# Reshaping a nanobody against a PilZ domain-containing protein

The starting design is a nanobody that sits mainly against the strands and loops of its target, a PilZ domain-containing protein from Gammaproteobacteria.

Target: MKFCLALPKAERKLLTPSGTAFALTVDSNTFGYFQTGAPIQWQFTLRVTPQHYVELPDPPRVRQVKEQPDEHWLTIERVENFDGELLKQLITWSYQQAQTL

Starting design: EVQLVESGGGLVQAGGSLRLSCVASGIPISRLPIAWYRQPPGNERDWVATIDLDTIFYADSVKGRFTVSRDNAKNTLYLQMNSLEPEDTATYYCWDILRDIWGQGTLVTVSS

The two are predicted to dock like this:
């Protein structure tokens, strides 16, 4: 989360009043979603390239969001266990796409 | 411009059911994190539910009685309310969370 909020104009928008889910936005466009499960562990959902959408899934750890398949969203089930450097690269790409909308 | 219009409110007996609609224009509803809120007479707005991507969140007070769904072809969000109680009496609003746009509201009155 700290990396996402350091991006220019990035904002956090609560999806629940308790803060168990929120969207990360730039210019009212979403580049990531956080939500927590039980026990406390964070799922993180972001847009990826079409190539990553096909290549990165590793169920149950990394899965495709199929509700908007043309937008290429992936969910990382326990983001704290994900490769931090790869995650920063993925977040940066998703953020850049949201800026061009 | 994004607009949200609620409808389907009315008078219903306790224990009854009602389905509210929120019609979006100016943006596909599939691209919105969108919430239902309600404002009981003389009180602050209370969160009811939020839908985003493939996930729906409910307030504890409505869980198991209310169901959110959407119809992307009609660009419409629904709130199915079952087992209604007098405490559910309120003006119900849908809310585009990202743009901070509210609909005009639709009044639901639950009589005992």
């Amino acid at each position: 989360m700290k990396f996402c909020l350091a991006l220019p104009k990035a904002e956090r928008k609560l999806l629940t009043p308790s803060g168990t889910a929120f969207a990360l936005t730039v210019d009212s466009n979403t580049f990531g979603y956080f939500q927590t499960g039980a026990p406390i562990q964070w799922q993180f959902t972001l847009r990826v390239t079409p190539q990553h959408y096909v290549e990165l899934p590793d169920p149950p750890r990394v899965r495709q969001v199929k509700e908007q398949p043309d937008e290429h969203w992936l969910t990382i089930e326990r983001v704290e266990n994900f490769d931090g450097e790869l995650l920063k690269q993925l977040i940066t790409w998703s953020y850049q796409q949201a800026q061009t909308l | 411009e994004v607009q949200l219009v609620e409808s389907g409110g009315g008078l219903v007996q306790a224990g009854g059911s009602l389905r509210l609609s929120c019609v979006a224009s100016g943006i596909p509803i599939s691209r919105l994190p969108i919430a239902w809120y309600r404002q009981p007479p003389g009180n602050e707005r209370d969160w009811v539910a939020t839908i985003d991507l493939d996930t729906i969140f409910y307030a504890d007070s409505v869980k198991g009685r209310f169901t959110v769904s959407r119809d992307n072809a009609k660009n419409t969000l629904y709130l199915q309310m079952n087992s209604l109680e007098p405490e559910d009496t309120a003006t119900y609003y849908c809310w585009d969370i990202l743009r901070d746009i509210w609909g005009q509201g639709t009044l639901v009155t639950v009589s005992s």

Numbering is sequential along each chain, not by an antibody scheme. The binder's Pro33, Thr50, Asp52 and Ile97 gather around target Leu15. CDR1 reaches target Gln68 and Glu71, CDR2 spans target Tyr33, Val65 and Trp73, and CDR3 meets target Lys13 and Thr25. All structures and binding outcomes here come from computation, not laboratory measurement.

## S30F

Problem: Does the S30F mutant gain or lose predicted affinity relative to the starting design?

Solution: It gains, and becomes the incumbent, the design on which further changes are made. In CDR1, Ser30 makes a backbone hydrogen bond to target Gln68, whereas Phe30 rests against both Gln68 and Glu71, probably covering more surface. Binder Arg99 also gains a hydrogen bond to the backbone of target Ser28.

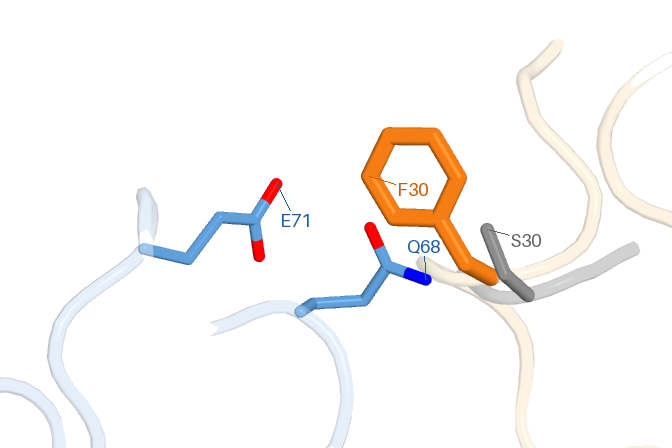
S30F is shown with the old side chain gray, the new one orange, and target Gln68 and Glu71 blue. Here and below, any dashes link polar atoms that lie close in one sampled model; a bond that most other predictions lack is treated as absent in the text.

## D54K

Problem: Should we expect D54K to boost binding?

Solution: Yes, a boost is predicted, and the change is kept. In CDR2, Asp54 lies against target Val65 and Glu67. Lys54 hydrogen-bonds to target Gln35 and Gln43 and touches Thr45, Val65 and Thr75, while binder Thr55 also engages Gln35. Longer reach and the removal of an acid beside Glu67 may both help.

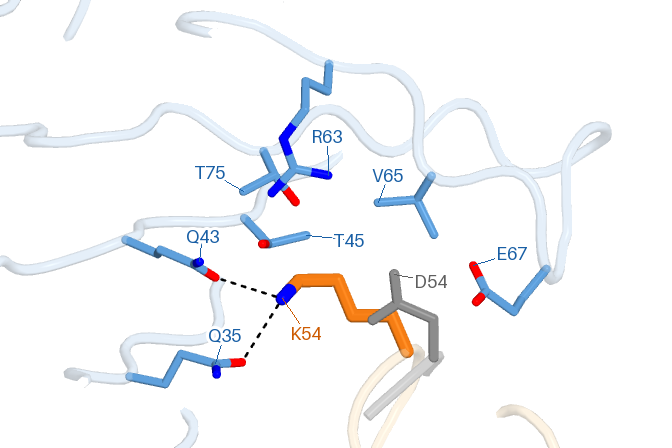
D54K is shown with target Gln35, Gln43, Val65 and Glu67.

## L98P

Problem: Could L98P strengthen the binder's hold on the target?

Solution: Yes, modelled binding improves, and Pro98 joins the incumbent. This CDR3 position keeps its contacts with target Thr25 and Ser28 but gives up Lys13. The contacts do not explain the gain; proline may stiffen the loop in a useful shape.

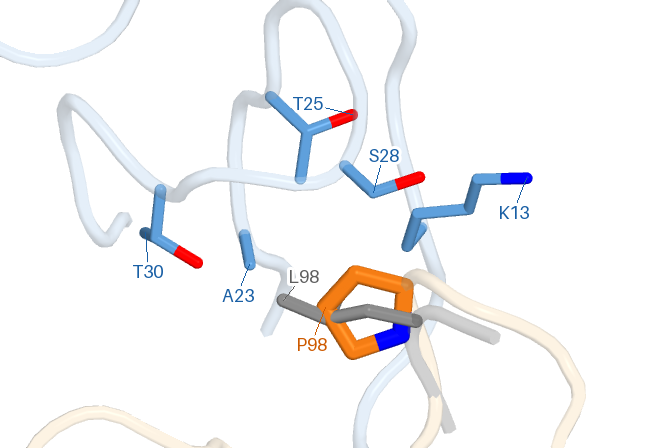
L98P is shown with target Lys13, Thr25 and Ser28.

## K54D

Problem: True or false: K54D would cost the binder some binding.

Solution: False; predicted binding is retained, and the incumbent keeps Lys54. Restoring aspartate trades hydrogen bonds with target Gln35 and Gln43 for a salt bridge to target Arg63. That bridge, absent just before D54K, may compensate, so lysine's advantage seems to depend on the rest of the binder.

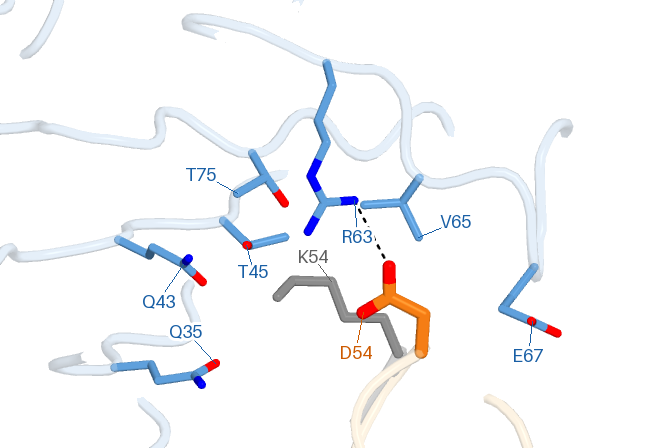
K54D is shown with target Gln35, Gln43, Arg63 and Glu67.

## D52L

Problem: Which way does predicted affinity move with D52L?

Solution: Downward, so Asp52 stays. Either CDR2 residue touches target Leu15 and Tyr33, but with leucine, binder Pro33, Leu53 and Lys54 lose their links to target Tyr33, Gln68 and Gln35, respectively. A nonpolar group here may unsettle its neighbours.

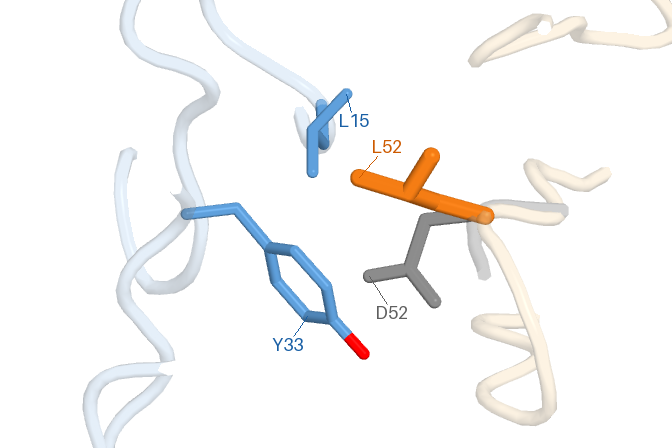
D52L is shown with target Leu15 and Tyr33.

## P33I

Problem: Does the P33I mutant lose or gain affinity relative to the incumbent?

Solution: Neither is predicted, and Pro33 stays. In CDR1, isoleucine preserves proline's contacts with target Leu15 and Tyr33 and adds Thr30. Any benefit may be offset as binder Arg31 nears the like-charged target Arg47 and some CDR2 packing disappears.

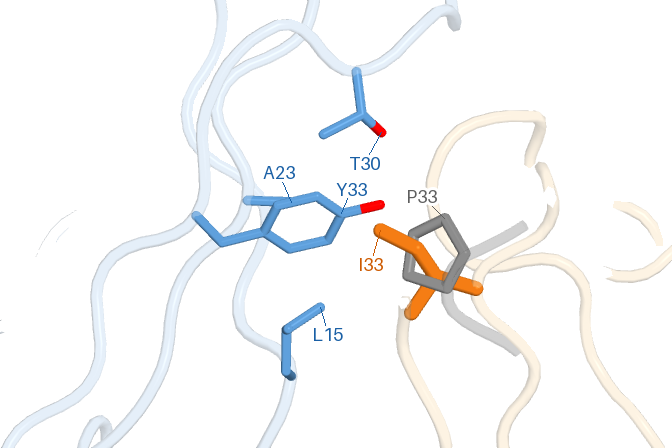
P33I is shown with target Leu15, Thr30 and Tyr33.

## T50W

Problem: Should we expect T50W to improve binding?

Solution: No, expect a steep decline; the change is dropped. Thr50 in CDR2 touches target Leu15 and hydrogen-bonds to its backbone. The mutant cannot be placed reliably on the target, so its contacts are unknown. Tryptophan lacks the hydroxyl and is probably too bulky.

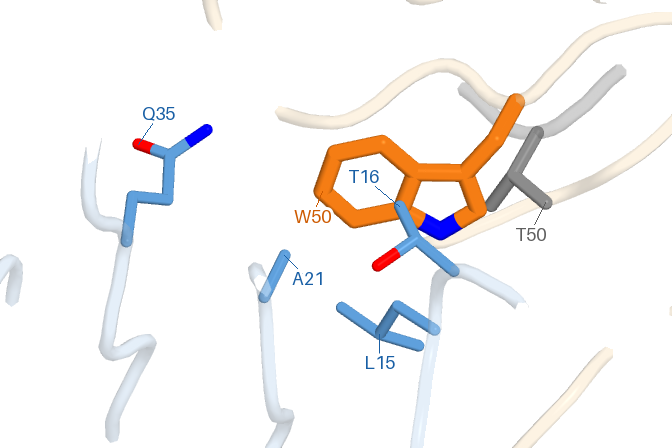
T50W is shown with target Leu15, Thr16, Ala21 and Gln35.

## F57G

Problem: Could F57G boost affinity for the target?

Solution: No, it is predicted to reduce binding, so Phe57 stays. This CDR2 ring covers target Thr16, Ala21 and Gln35, whereas glycine makes no lasting contact. Binder Asp52, Leu53 and Lys54 also lose contacts, suggesting that the ring helps seat the loop.

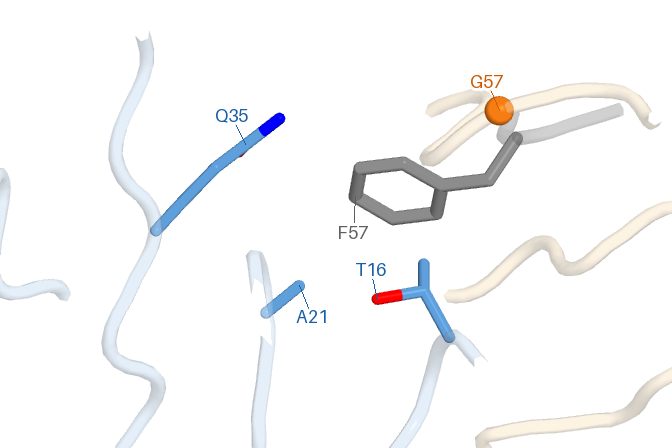
F57G is shown with target Thr16, Ala21 and Gln35.

## L53Y

Problem: True or false: L53Y would weaken binding.

Solution: True; the predicted loss is large, and Leu53 stays. This CDR2 leucine nestles among target Tyr33, Val65, Gln68 and Trp73. Tyrosine adds a hydrogen bond to target Thr45, but binder Lys54 loses its packing against Thr45 and Thr75, as does binder Thr55 against Gln35. The ring may crowd its neighbours away.

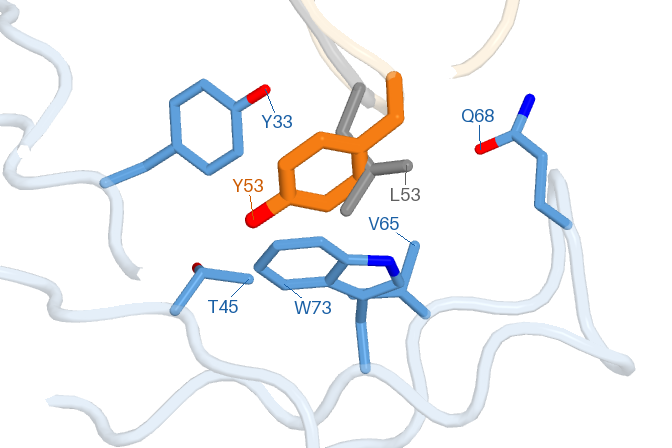
L53Y is shown with target Tyr33, Thr45, Val65 and Trp73.

## P33R

Problem: In which direction does P33R move computed affinity?

Solution: Sharply downward, and the incumbent stands. Binder Pro33 touches target Leu15 and Tyr33; arginine hydrogen-bonds to the tyrosine but leaves the leucine. Since isoleucine is tolerated, this patch seems to prefer compact nonpolar groups to a long, charged one.

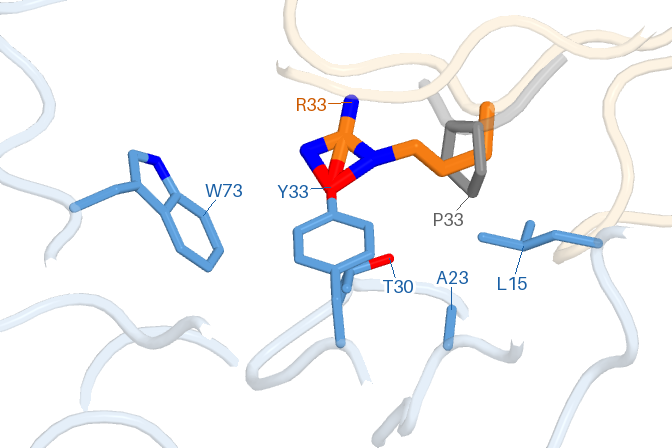
P33R is shown with target Leu15, Tyr33 and Trp73.

## R31F

Problem: Against the incumbent, does R31F lose or gain affinity?

Solution: It loses predicted affinity and is set aside. Arg31 in CDR1 forms a salt bridge with target Glu71, which phenylalanine can only lean against. Binder Lys54 also loses its hydrogen bonds to target Gln35 and Gln43. The charge pair probably helps position the binder.

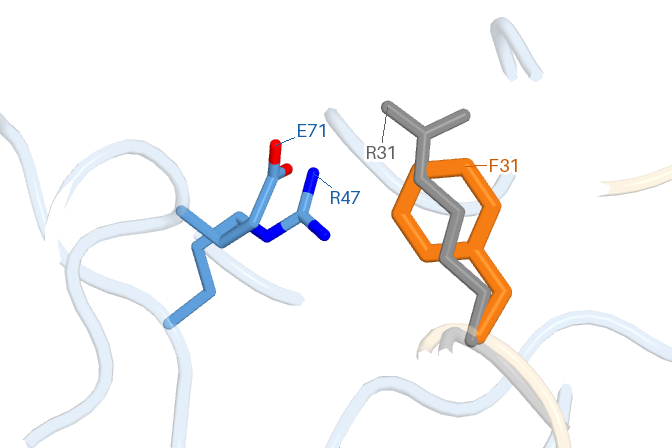
R31F is shown with target Arg47 and Glu71.

## D52N

Problem: Should we expect a boost from D52N?

Solution: No, expect about the same binding; Asp52 stays. Asparagine keeps the contacts with target Leu15 and Tyr33. Taken with D52L, this suggests that a small polar side chain matters more than negative charge.

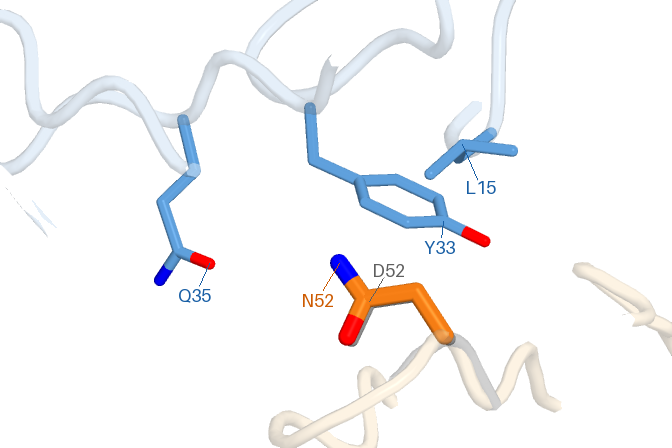
D52N is shown with target Leu15, Tyr33 and Gln35.

## L53S

Problem: Could L53S tighten binding?

Solution: No, predicted binding falls greatly, and the change is dropped. Serine keeps leucine's contact with target Tyr33 but loses Val65, Gln68 and Trp73. It probably leaves a largely hydrophobic site underfilled.

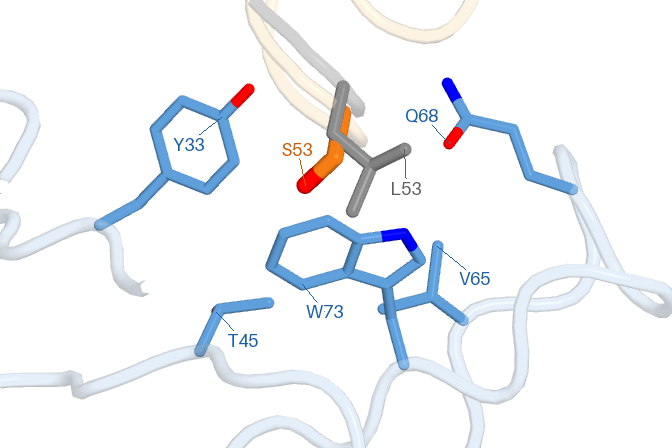
L53S is shown with target Tyr33, Val65, Gln68 and Trp73.

## T50V

Problem: True or false: T50V would cost some binding.

Solution: True; a large loss is computed, so Thr50 stays. Valine has much the same shape and still touches target Leu15, but the hydrogen bond to that residue's backbone disappears, along with other CDR2 contacts. This points to the threonine hydroxyl as an anchor.

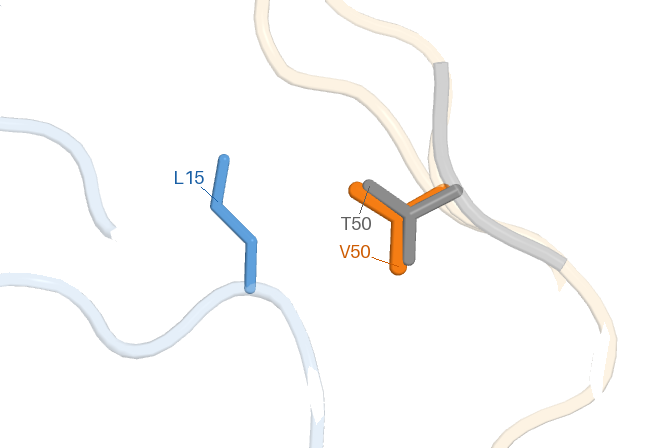
T50V is shown with target Leu15.

## L53R

Problem: Where does predicted affinity go with L53R?

Solution: Downward, leaving the incumbent in place. Arginine retains target Tyr33 and Trp73 and forms a salt bridge with Glu71, but gives up Val65 and Gln68. The charge pair may only partly repay the loss of leucine's fit.

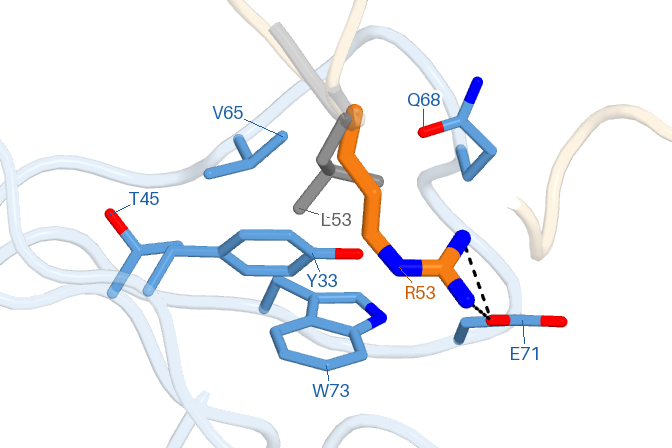
L53R is shown with target Tyr33, Val65, Glu71 and Trp73.

## F30Y

Problem: Does F30Y gain or lose affinity compared with the incumbent?

Solution: Neither, by prediction, so Phe30 stays. Both rings lie against target Gln68 and Glu71, and the added hydroxyl finds no evident partner.

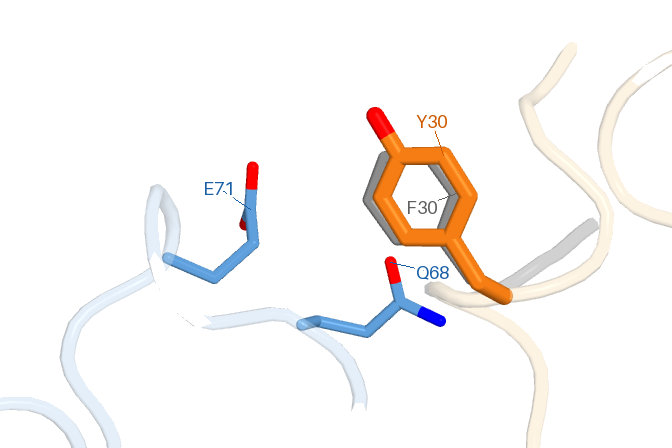
F30Y is shown with target Gln68 and Glu71.

## L53W

Problem: Should we expect L53W to strengthen binding?

Solution: No, expect a large decline; Leu53 stays. Tryptophan still meets target Tyr33, Val65 and Trp73 but loses Gln68, while binder Pro33, Asp52 and Lys54 shed contacts. As with tyrosine, the ring appears too large for the site.

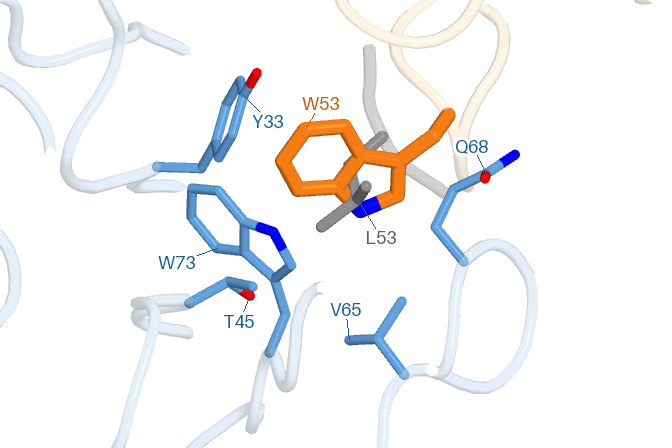
L53W is shown with target Tyr33, Val65, Gln68 and Trp73.

## D52F

Problem: Could D52F raise affinity for the target?

Solution: No, modelled binding weakens, and Asp52 stays. Phenylalanine keeps target Leu15 and Tyr33 and adds Ala21 and Gln35. However, binder Leu53 leaves target Gln68, and binder Lys54 loses its hydrogen bonds. Like leucine, it seems to disturb the surrounding loop.

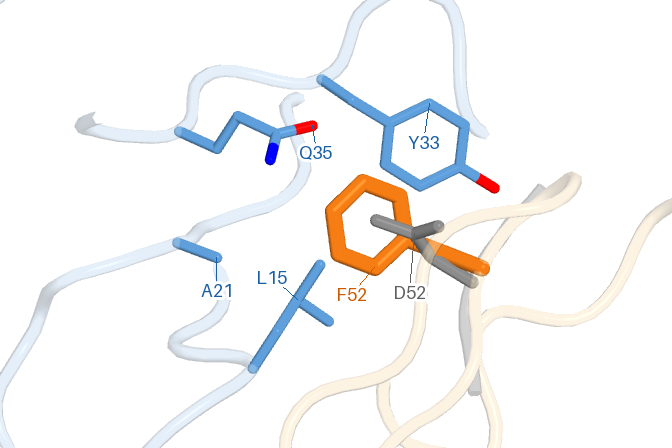
D52F is shown with target Leu15, Ala21, Tyr33 and Gln35.

## S30F+D54K+L98P

The best design overall carries S30F+D54K+L98P. It is predicted to bind far better than the start, with moderate confidence in the modelled interface.

Final design: EVQLVESGGGLVQAGGSLRLSCVASGIPIFRLPIAWYRQPPGNERDWVATIDLKTIFYADSVKGRFTVSRDNAKNTLYLQMNSLEPEDTATYYCWDIPRDIWGQGTLVTVSS

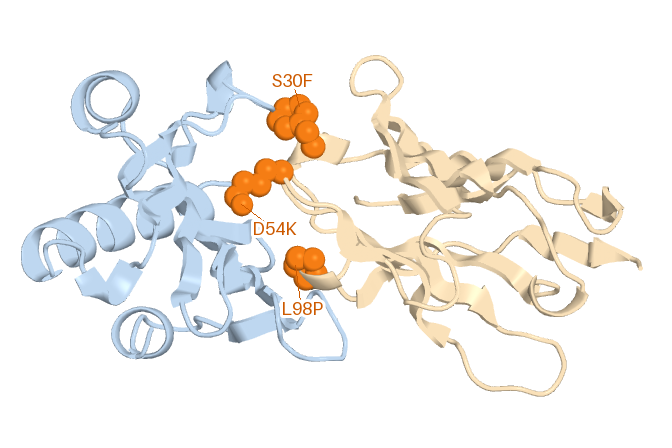
The whole final complex shows the target pale blue, the binder pale orange, and the side chains of S30F+D54K+L98P as orange spheres.

## What this target wants

The predictions favor a closely fitted CDR2: Thr50 with its hydroxyl at the backbone of target Leu15, a small polar residue at 52, medium-sized hydrophobic Leu53 against target Tyr33, Val65 and Trp73, and the Phe57 ring over target Thr16 and Ala21. Binder Lys54 reaches target Gln35 and Gln43, though aspartate does about as well once Pro98 is present.

In the other binder loops, they favor an aromatic ring at 30, Arg31 opposite target Glu71, a compact nonpolar residue at 33, and proline at 98. They disfavor losing the hydroxyl at 50, the charge at 31 or the side chain at 57, and placing arginine at 33, bulky nonpolar groups at 52, or aromatic, tiny or positively charged residues at 53.